# Substitutions in a minibinder against a LytR/AlgR family regulator

The target is a LytR/AlgR family response regulator transcription factor from *Paraglaciecola*.

Target sequence: MFNVLIVDDEQLARETIKYLLAQCTGVDKVYEADNGKSALQLANQYQPQIVLLDIEMPIINGITVAEQLPEETSIVFITAFNQFKDKMSARKYSDYLLKPFKDQEFYQCFEKACAIQRTLSQH

Starting binder: MITIEQVIRYVRRYYGPDDPGAQALIEFLRQRLDGDPEDALRAFLREHPGFEVPESLLAALVRQRRRQ

Co-folded model of the target and the binder:
């Protein structure tokens, strides 16, 4: 069971992700942040294994948030634009979910992150 | 708690700036700022059967309506 942090400044976006996570197995606690500062504070406090991160937040660049998260954290970058793929690929445990996405694409991406985290917890 | 304006912002970011169906939805919603977000979205979808939104969006609006 894994803790998940949702980072997105839009309430409706976080609600849609919470609906999708409710259909997944392996989820323990879900935390929400509406800005990068809160995201880093919650990540430090609750140590989520998986972070779902909108990189297009108007105030704080999601790439900057990702750079400050622990290297063992799985990050799924959620974006309407694919120009950030090279920057995102620099992290060892990262994935990319392009909007608009089908629900099945979310589940596949999230399950990949869970599989990585299960491997890390075995060692 | 979820407003029509919040749906407009979600749609803009979710589909990006160049989706004509999303632009039509935004204009439709702007004429209904005082309305219920779920009712307005469903009305648009009835009039535009080729346009699809994620099930998670509809579900979130349903959940927020029942909790608010």
């Amino acid at each position: 069971m894994f803790n998940v942090l949702i980072v997105d400044d839009e309430q409706l976006a976080r609600e849609t992700i919470k609906y999708l996570l409710a259909q997944c197995t392996g989820v323990d606690k879900v935390y929400e942040a509406d800005n990068g500062k809160s995201a880093l504070q919650l990540a430090n406090q609750y140590q989520p294994q998986i972070v779902l991160l909108d990189i297009e937040m108007p105030i704080i660049n999601g790439i900057t948030v990702a750079e400050q998260l622990p290297e063992e954290t799985s990050i799924v970058f959620i974006t309407a634009f694919n120009q950030f793929k090279d920057k995102m690929s620099a992290r060892k445990y990262s994935d990319y979910l392009l909007k608009p996405f089908k629900d099945q694409e979310f589940y596949q991406c999230f399950e990949k992150a869970c599989a990585i985290q299960r491997t890390l917890s075995q060692h | 708690m979820i407003t029509i304006e919040q749906v407009i912002r979600y749609v803009r970011r979710y589909y990006g700036p160049d989706d004509p169906g999303a632009q039509a939805l935004i204009e439709f919603l702007r004429q209904r700022l005082d309305g219920d977000p779920e009712d307005a979205l469903r009305a648009f979808l009835r009039e535009h059967p080729g346009f699809e939104v994620p099930e998670s969006l509809l579900a979130a609006l349903v959940r927020q309506r029942r909790r608010q």

All structures and outcomes are computational predictions, untested by experiment.

## Binder helices 1 and 4

I2L+Y10M+R13P scores far below the starting design, the initial baseline. No reliable pose emerges. Originally, binder I2 and Y10 pack around target L12, while R13 forms salt bridges with target D8, D9, E10 and D54. Proline removes that charge and may distort helix 1.

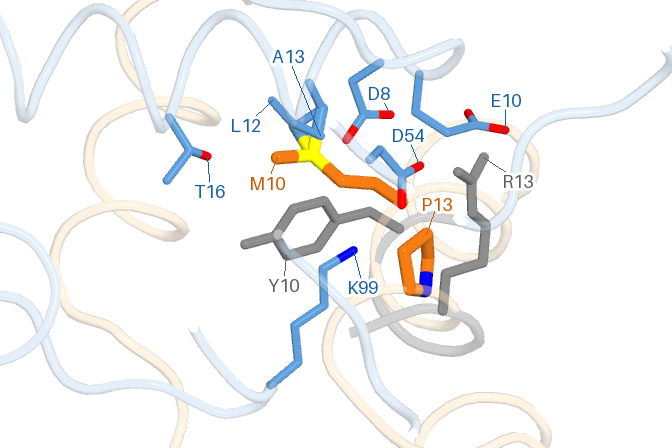
Binder R13P and Y10M (old side chains gray, new orange) with target D8, E10, L12, T16 and D54 (blue). In every panel, a dashed line is a polar contact in that particular model; some don't hold up in repeat predictions, and the text doesn't count them.

With Y10F+A60V+R63L, predicted binding is improved, and this variant becomes the baseline. F10 keeps tyrosine's packing against target L12, A13 and T16. In helix 4, V60 adds target L12 to alanine's E15 and T16 contacts, and L63 meets target Y19 where arginine had no steady partner. Binder E52 gains a salt bridge to target K102, while L61 and Q64 lose their contacts. Broader nonpolar packing may explain the shared gain.

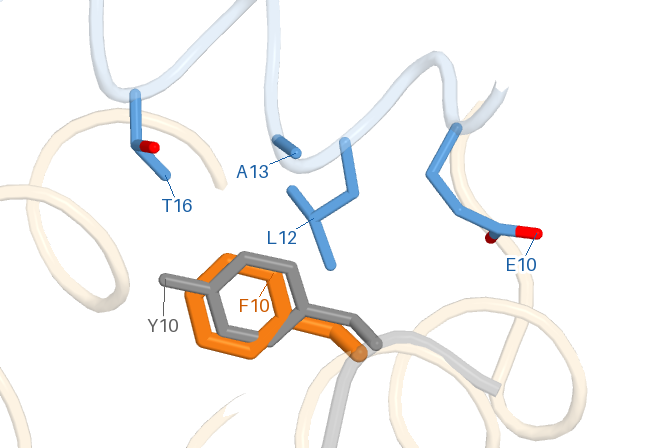
Binder Y10F with target L12, A13 and T16.

F10Y+E52P+E55D leaves predicted binding essentially unchanged and is not kept. Both rings at position 10 touch the same residues, and D55, like glutamate, lies near the like-charged target D103. P52 loses the salt bridge to target K102, which therefore appears dispensable.

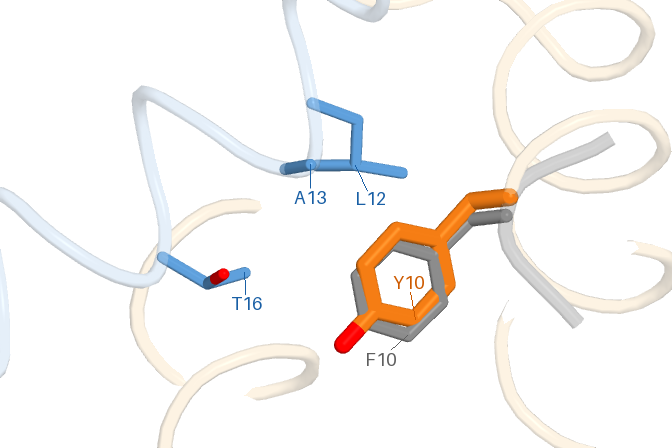
Binder F10Y with target L12, A13 and T16.

## The target's K99–F101 loop and L12 patch

I2N+Y14F+L57Y is predicted to destabilize the complex greatly. Polar N2 gives up isoleucine's packing on target Q11 and L12. F14 still lies against target K99–F101 but lacks the hydroxyl that bonded to the F101 backbone. Y57 keeps leucine's contact with target L12, yet binder V7 loses its own, suggesting that the ring crowds this patch.

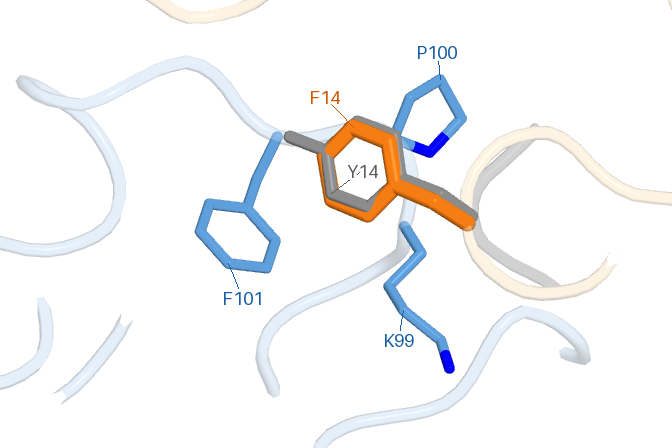
Binder Y14F with target K99, P100 and F101.

F10Y+Y15R+L57F also falls far below the baseline. R15 only grazes target P100, where tyrosine had packed. F57 touches target L12, but binder V7 again loses that contact, and position 10 loses target T16. Since Y10 was tolerated earlier, the other substitutions are the likelier causes.

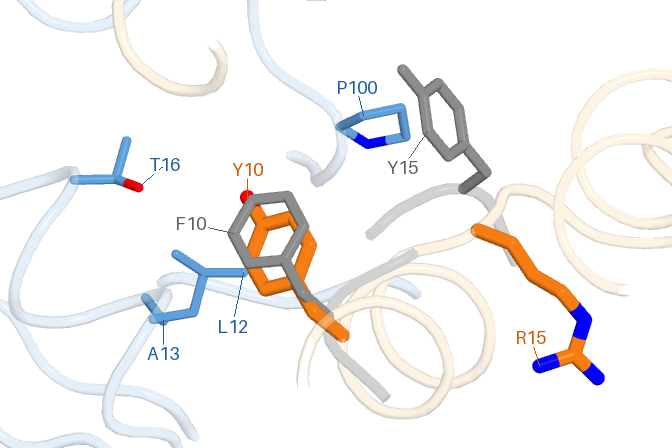
Binder F10Y and Y15R with target L12, A13, T16 and P100.

For I2A+Y14M+P54A, predicted binding is sharply reduced. The binder cannot be placed reliably, so the new contacts are unknown. Alanine shortens the side chain that covered target Q11 and L12, and methionine replaces the ring against target K99–F101. Binder P54 had no steady contact, but may have stiffened its loop.

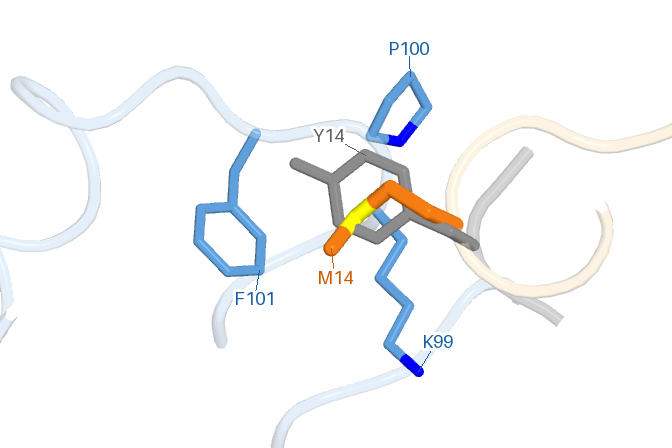
Binder Y14M with target K99, P100 and F101.

Y15Q+E52Q+A59L scores well below the baseline, a large decline. Q15 scarcely reaches target P100, and neutral Q52 loses the bridge to target K102. L59 packs on target Y19 as alanine did, while binder V60 loses target L12. Because that bridge seemed dispensable, the missing ring or the added bulk is more suspect.

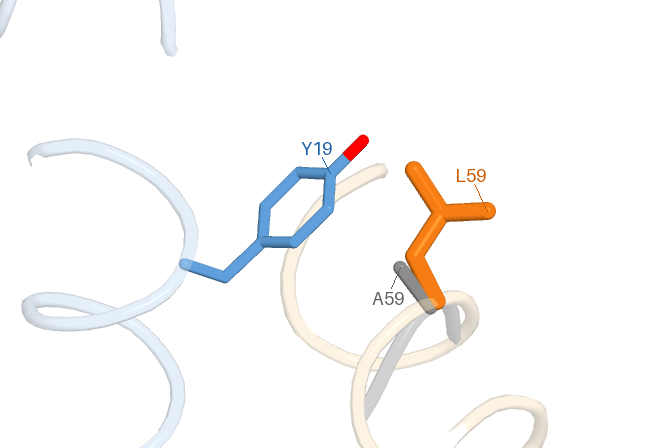
Binder A59L with target Y19.

I2V+F10M+R13F is predicted to be strongly destabilizing, and yields no dependable pose. Phenylalanine cannot replace arginine's salt bridges to the target's acidic cluster. The other substitutions shorten or reshape the side chains covering target L12, so the causes cannot be separated.

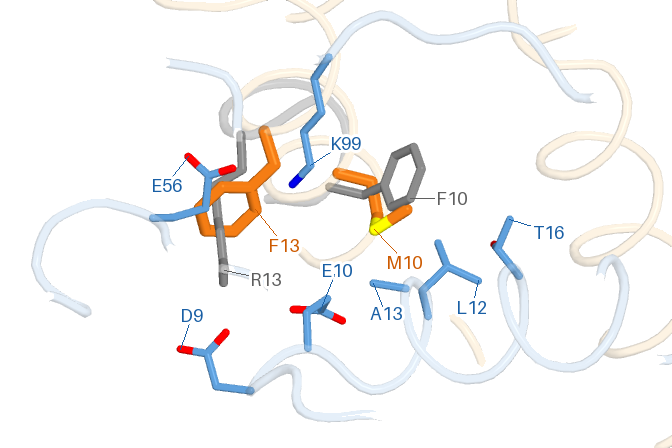
Binder R13F and F10M with target D9, E10, L12, T16 and K99.

Y14V+Y15W+L57F greatly reduces predicted binding. V14 still packs on target K99 and P100 but loses F101, while W15 preserves the P100 contact. F57 remains on target L12, yet binder V7 loses L12 and F10 loses target T16. This pattern has accompanied each aromatic residue at 57, consistent with crowding.

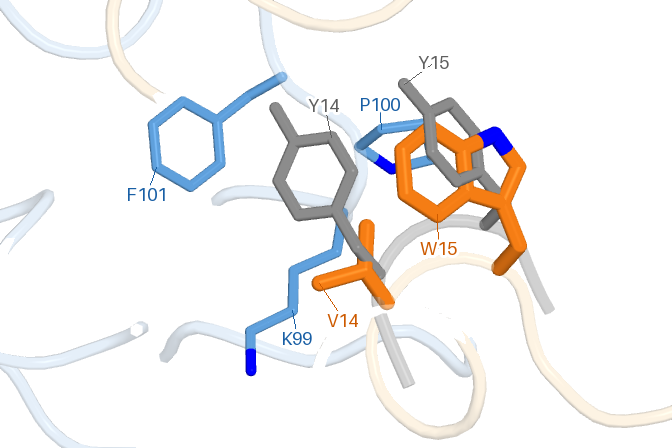
Binder Y14V and Y15W with target K99, P100 and F101.

R9V+Y14V+E55N scores below the baseline, though less severely. In helix 1, V9 keeps arginine's packing on target E10 but loses its salt bridge, and binder R13 also lets go of E10. V14 retains only target P100. N55 removes the like charge near target D103, but any benefit seems outweighed.

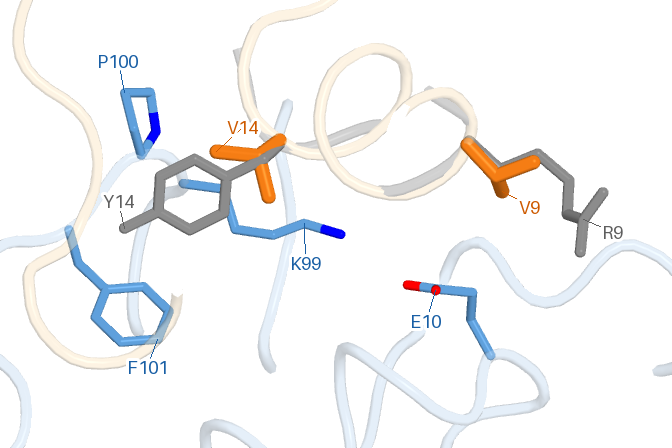
Binder Y14V and R9V with target E10, K99, P100 and F101.

## The target's acidic cluster and helical face

Q6V+R13H+V60K brings a large drop in predicted binding. V6 trades a hydrogen bond with target Q11 for packing on L12. H13 hydrogen-bonds to target D8 and D54 but forms no salt bridges. K60 pairs with target E15 while abandoning L12 and T16. The new polar contacts apparently fail to repay the lost charge pairing and packing.

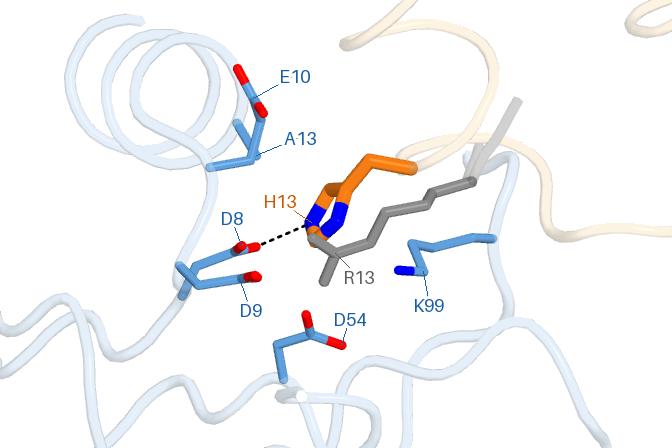
Binder R13H with target D8, D9, E10, D54 and K99.

E52Q+S56I+A59I is predicted to destabilize the complex severely, leaving its geometry uncertain. Besides removing the charge that paired with target K102, it enlarges small helix 4 residues: S56 lay against target T16, Y19 and L20, and A59 against Y19. Branched isoleucines may not fit so close an approach.

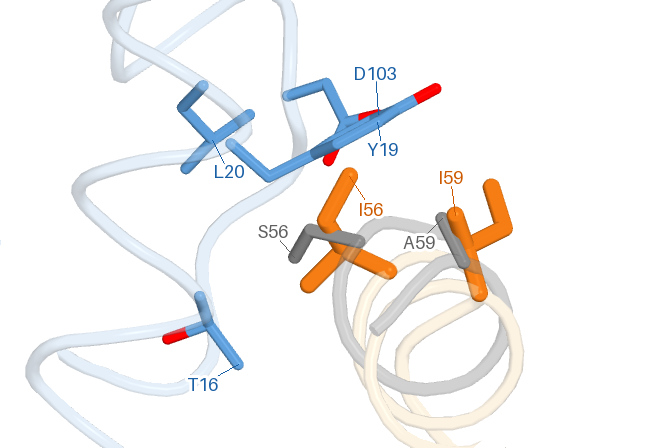
Binder S56I and A59I with target T16, Y19, L20 and D103.

V7S+F10I+R13Y ranks far below the baseline. No credible pose is obtained. Serine and isoleucine offer less nonpolar surface to target L12 than V7 and F10 did, and tyrosine brings no positive charge to the target's acidic cluster.

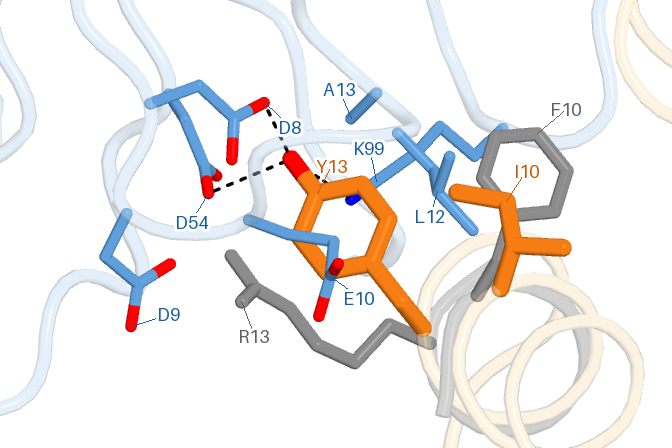
Binder R13Y and F10I with target D8, D9, E10, L12 and D54.

## The interface rim and binder helix 2

I4V+Y14S+E55D is predicted to stabilize the complex and becomes the baseline. Position 4 has no steady target contact before or after, and D55 stays near target D103. S14 merely brushes target A80, K99 and P100, losing tyrosine's packing and hydrogen bond, while binder P54 now packs on P100. These contacts do not readily explain the gain, but they show that Y14 is replaceable.

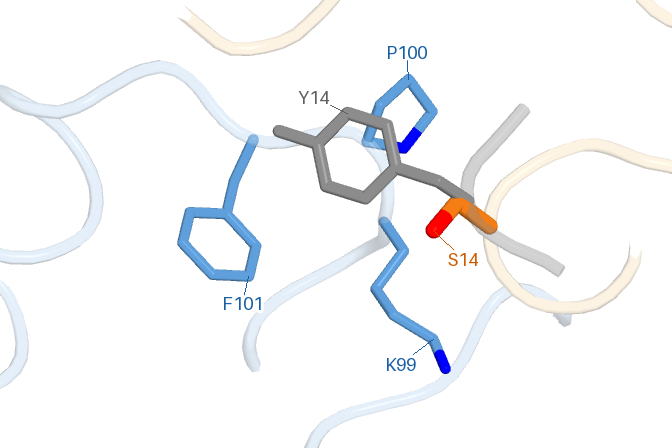
Binder Y14S with target K99, P100 and F101.

With P20E+L25A+Q31E, predicted binding is about the same, and the baseline stands. These helix 2 positions make no steady target contact in either form, which probably explains the tolerance. Binder V7 and V60 lose their packing on target L12 without evident cost, so such losses alone need not be decisive.

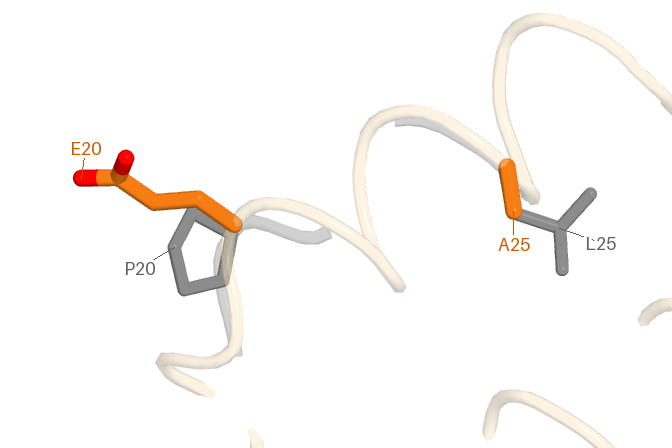
Binder P20E and L25A, with no target residue near enough to draw.

## Binder position 13 and helix 4

R13Y+S56M+V60A scores far below the baseline. The complex has no trustworthy pose. Tyrosine removes the salt bridges to target D9, E10 and D54, methionine adds bulk where serine met target L20, and alanine trims the side chain on target L12, E15 and T16. The starting design accommodated A60, which points toward the other substitutions.

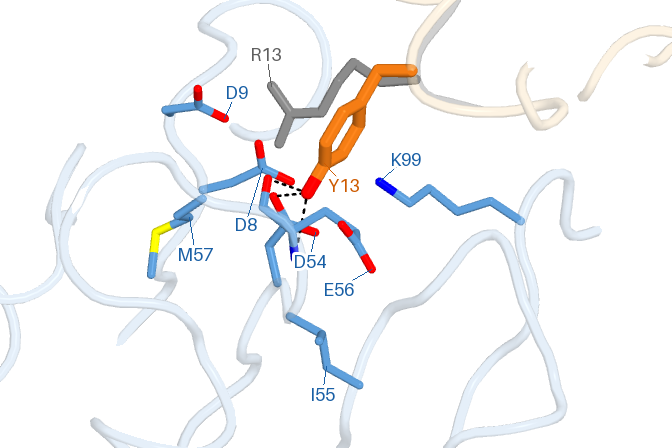
Binder R13Y with target D8, D9, D54, E56 and K99.

I2L+R13D+D55N reduces predicted binding. L2 keeps target L12 but loses Q11, and N55 hardly touches target D103. D13 replaces salt bridges with like-charge proximity to target D9 and E10, a plausible penalty. The contacts do not explain why this charge reversal fares less badly than the other position 13 variants.

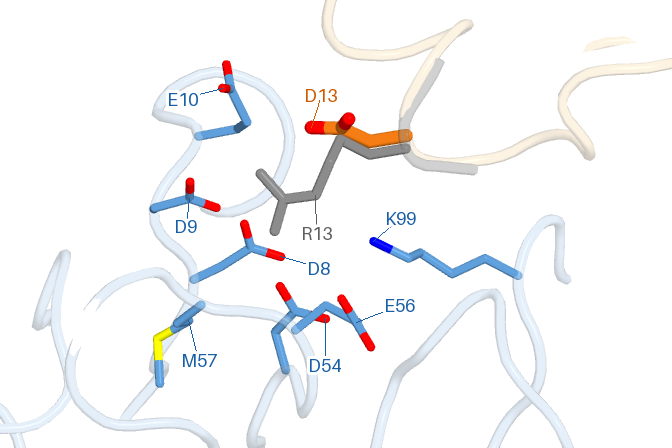
Binder R13D with target D8, D9, E10, D54 and K99.

For P17K+V60Q+L63R, predicted binding is greatly reduced. Loop residue K17, like proline, only skims target F81. Q60 touches target Y19 instead of L12, E15 and T16, and R63 largely loses leucine's packing on Y19. Binder I2, V7 and F10 also shed contacts, suggesting that polar residues on this face of helix 4 unsettle the wider interface.

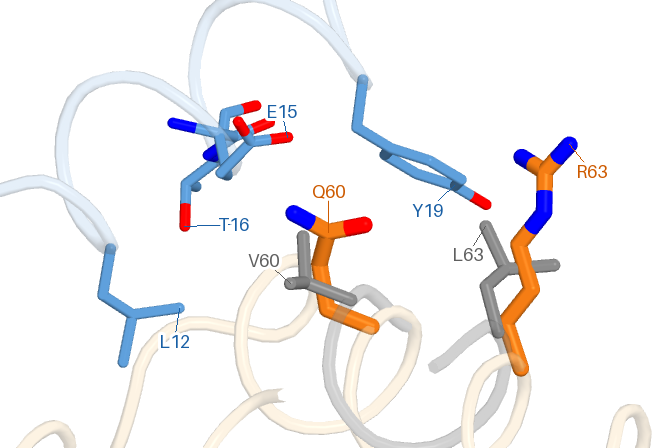
Binder V60Q and L63R with target L12, E15, T16 and Y19.

## What the predictions favor

The best design carries I4V+Y10F+Y14S+E55D+A60V+R63L and scores above the start, with a confidently modelled interface.

Final binder: MITVEQVIRFVRRSYGPDDPGAQALIEFLRQRLDGDPEDALRAFLREHPGFEVPDSLLAVLVLQRRRQ

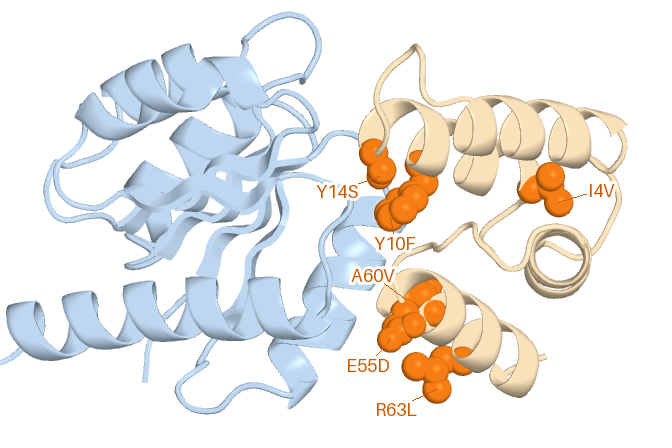
The final complex, with the target pale blue, the binder pale orange and side chains that differ from the start as orange spheres.

Because substitutions were always combined, these preferences are inferences. The predictions favor arginine at binder position 13, facing target D9, E10 and D54, supported by R9 against E10. Every variant replacing either arginine scores lower.

The target's L12–Y19 helical face favors fitted nonpolar side chains: binder I2, V7 and L57 around L12, phenylalanine or tyrosine at 10, valine at 60 and leucine at 63. Binder Q6 adds a hydrogen bond to target Q11. Small residues suit positions 56 and 59, and Y15 covers target P100. Serine suffices at 14, and the tested helix 2 positions tolerate change.

The predictions argue against aromatic residues at 57, extra bulk at 56 or 59, and long polar side chains at 15 or 60.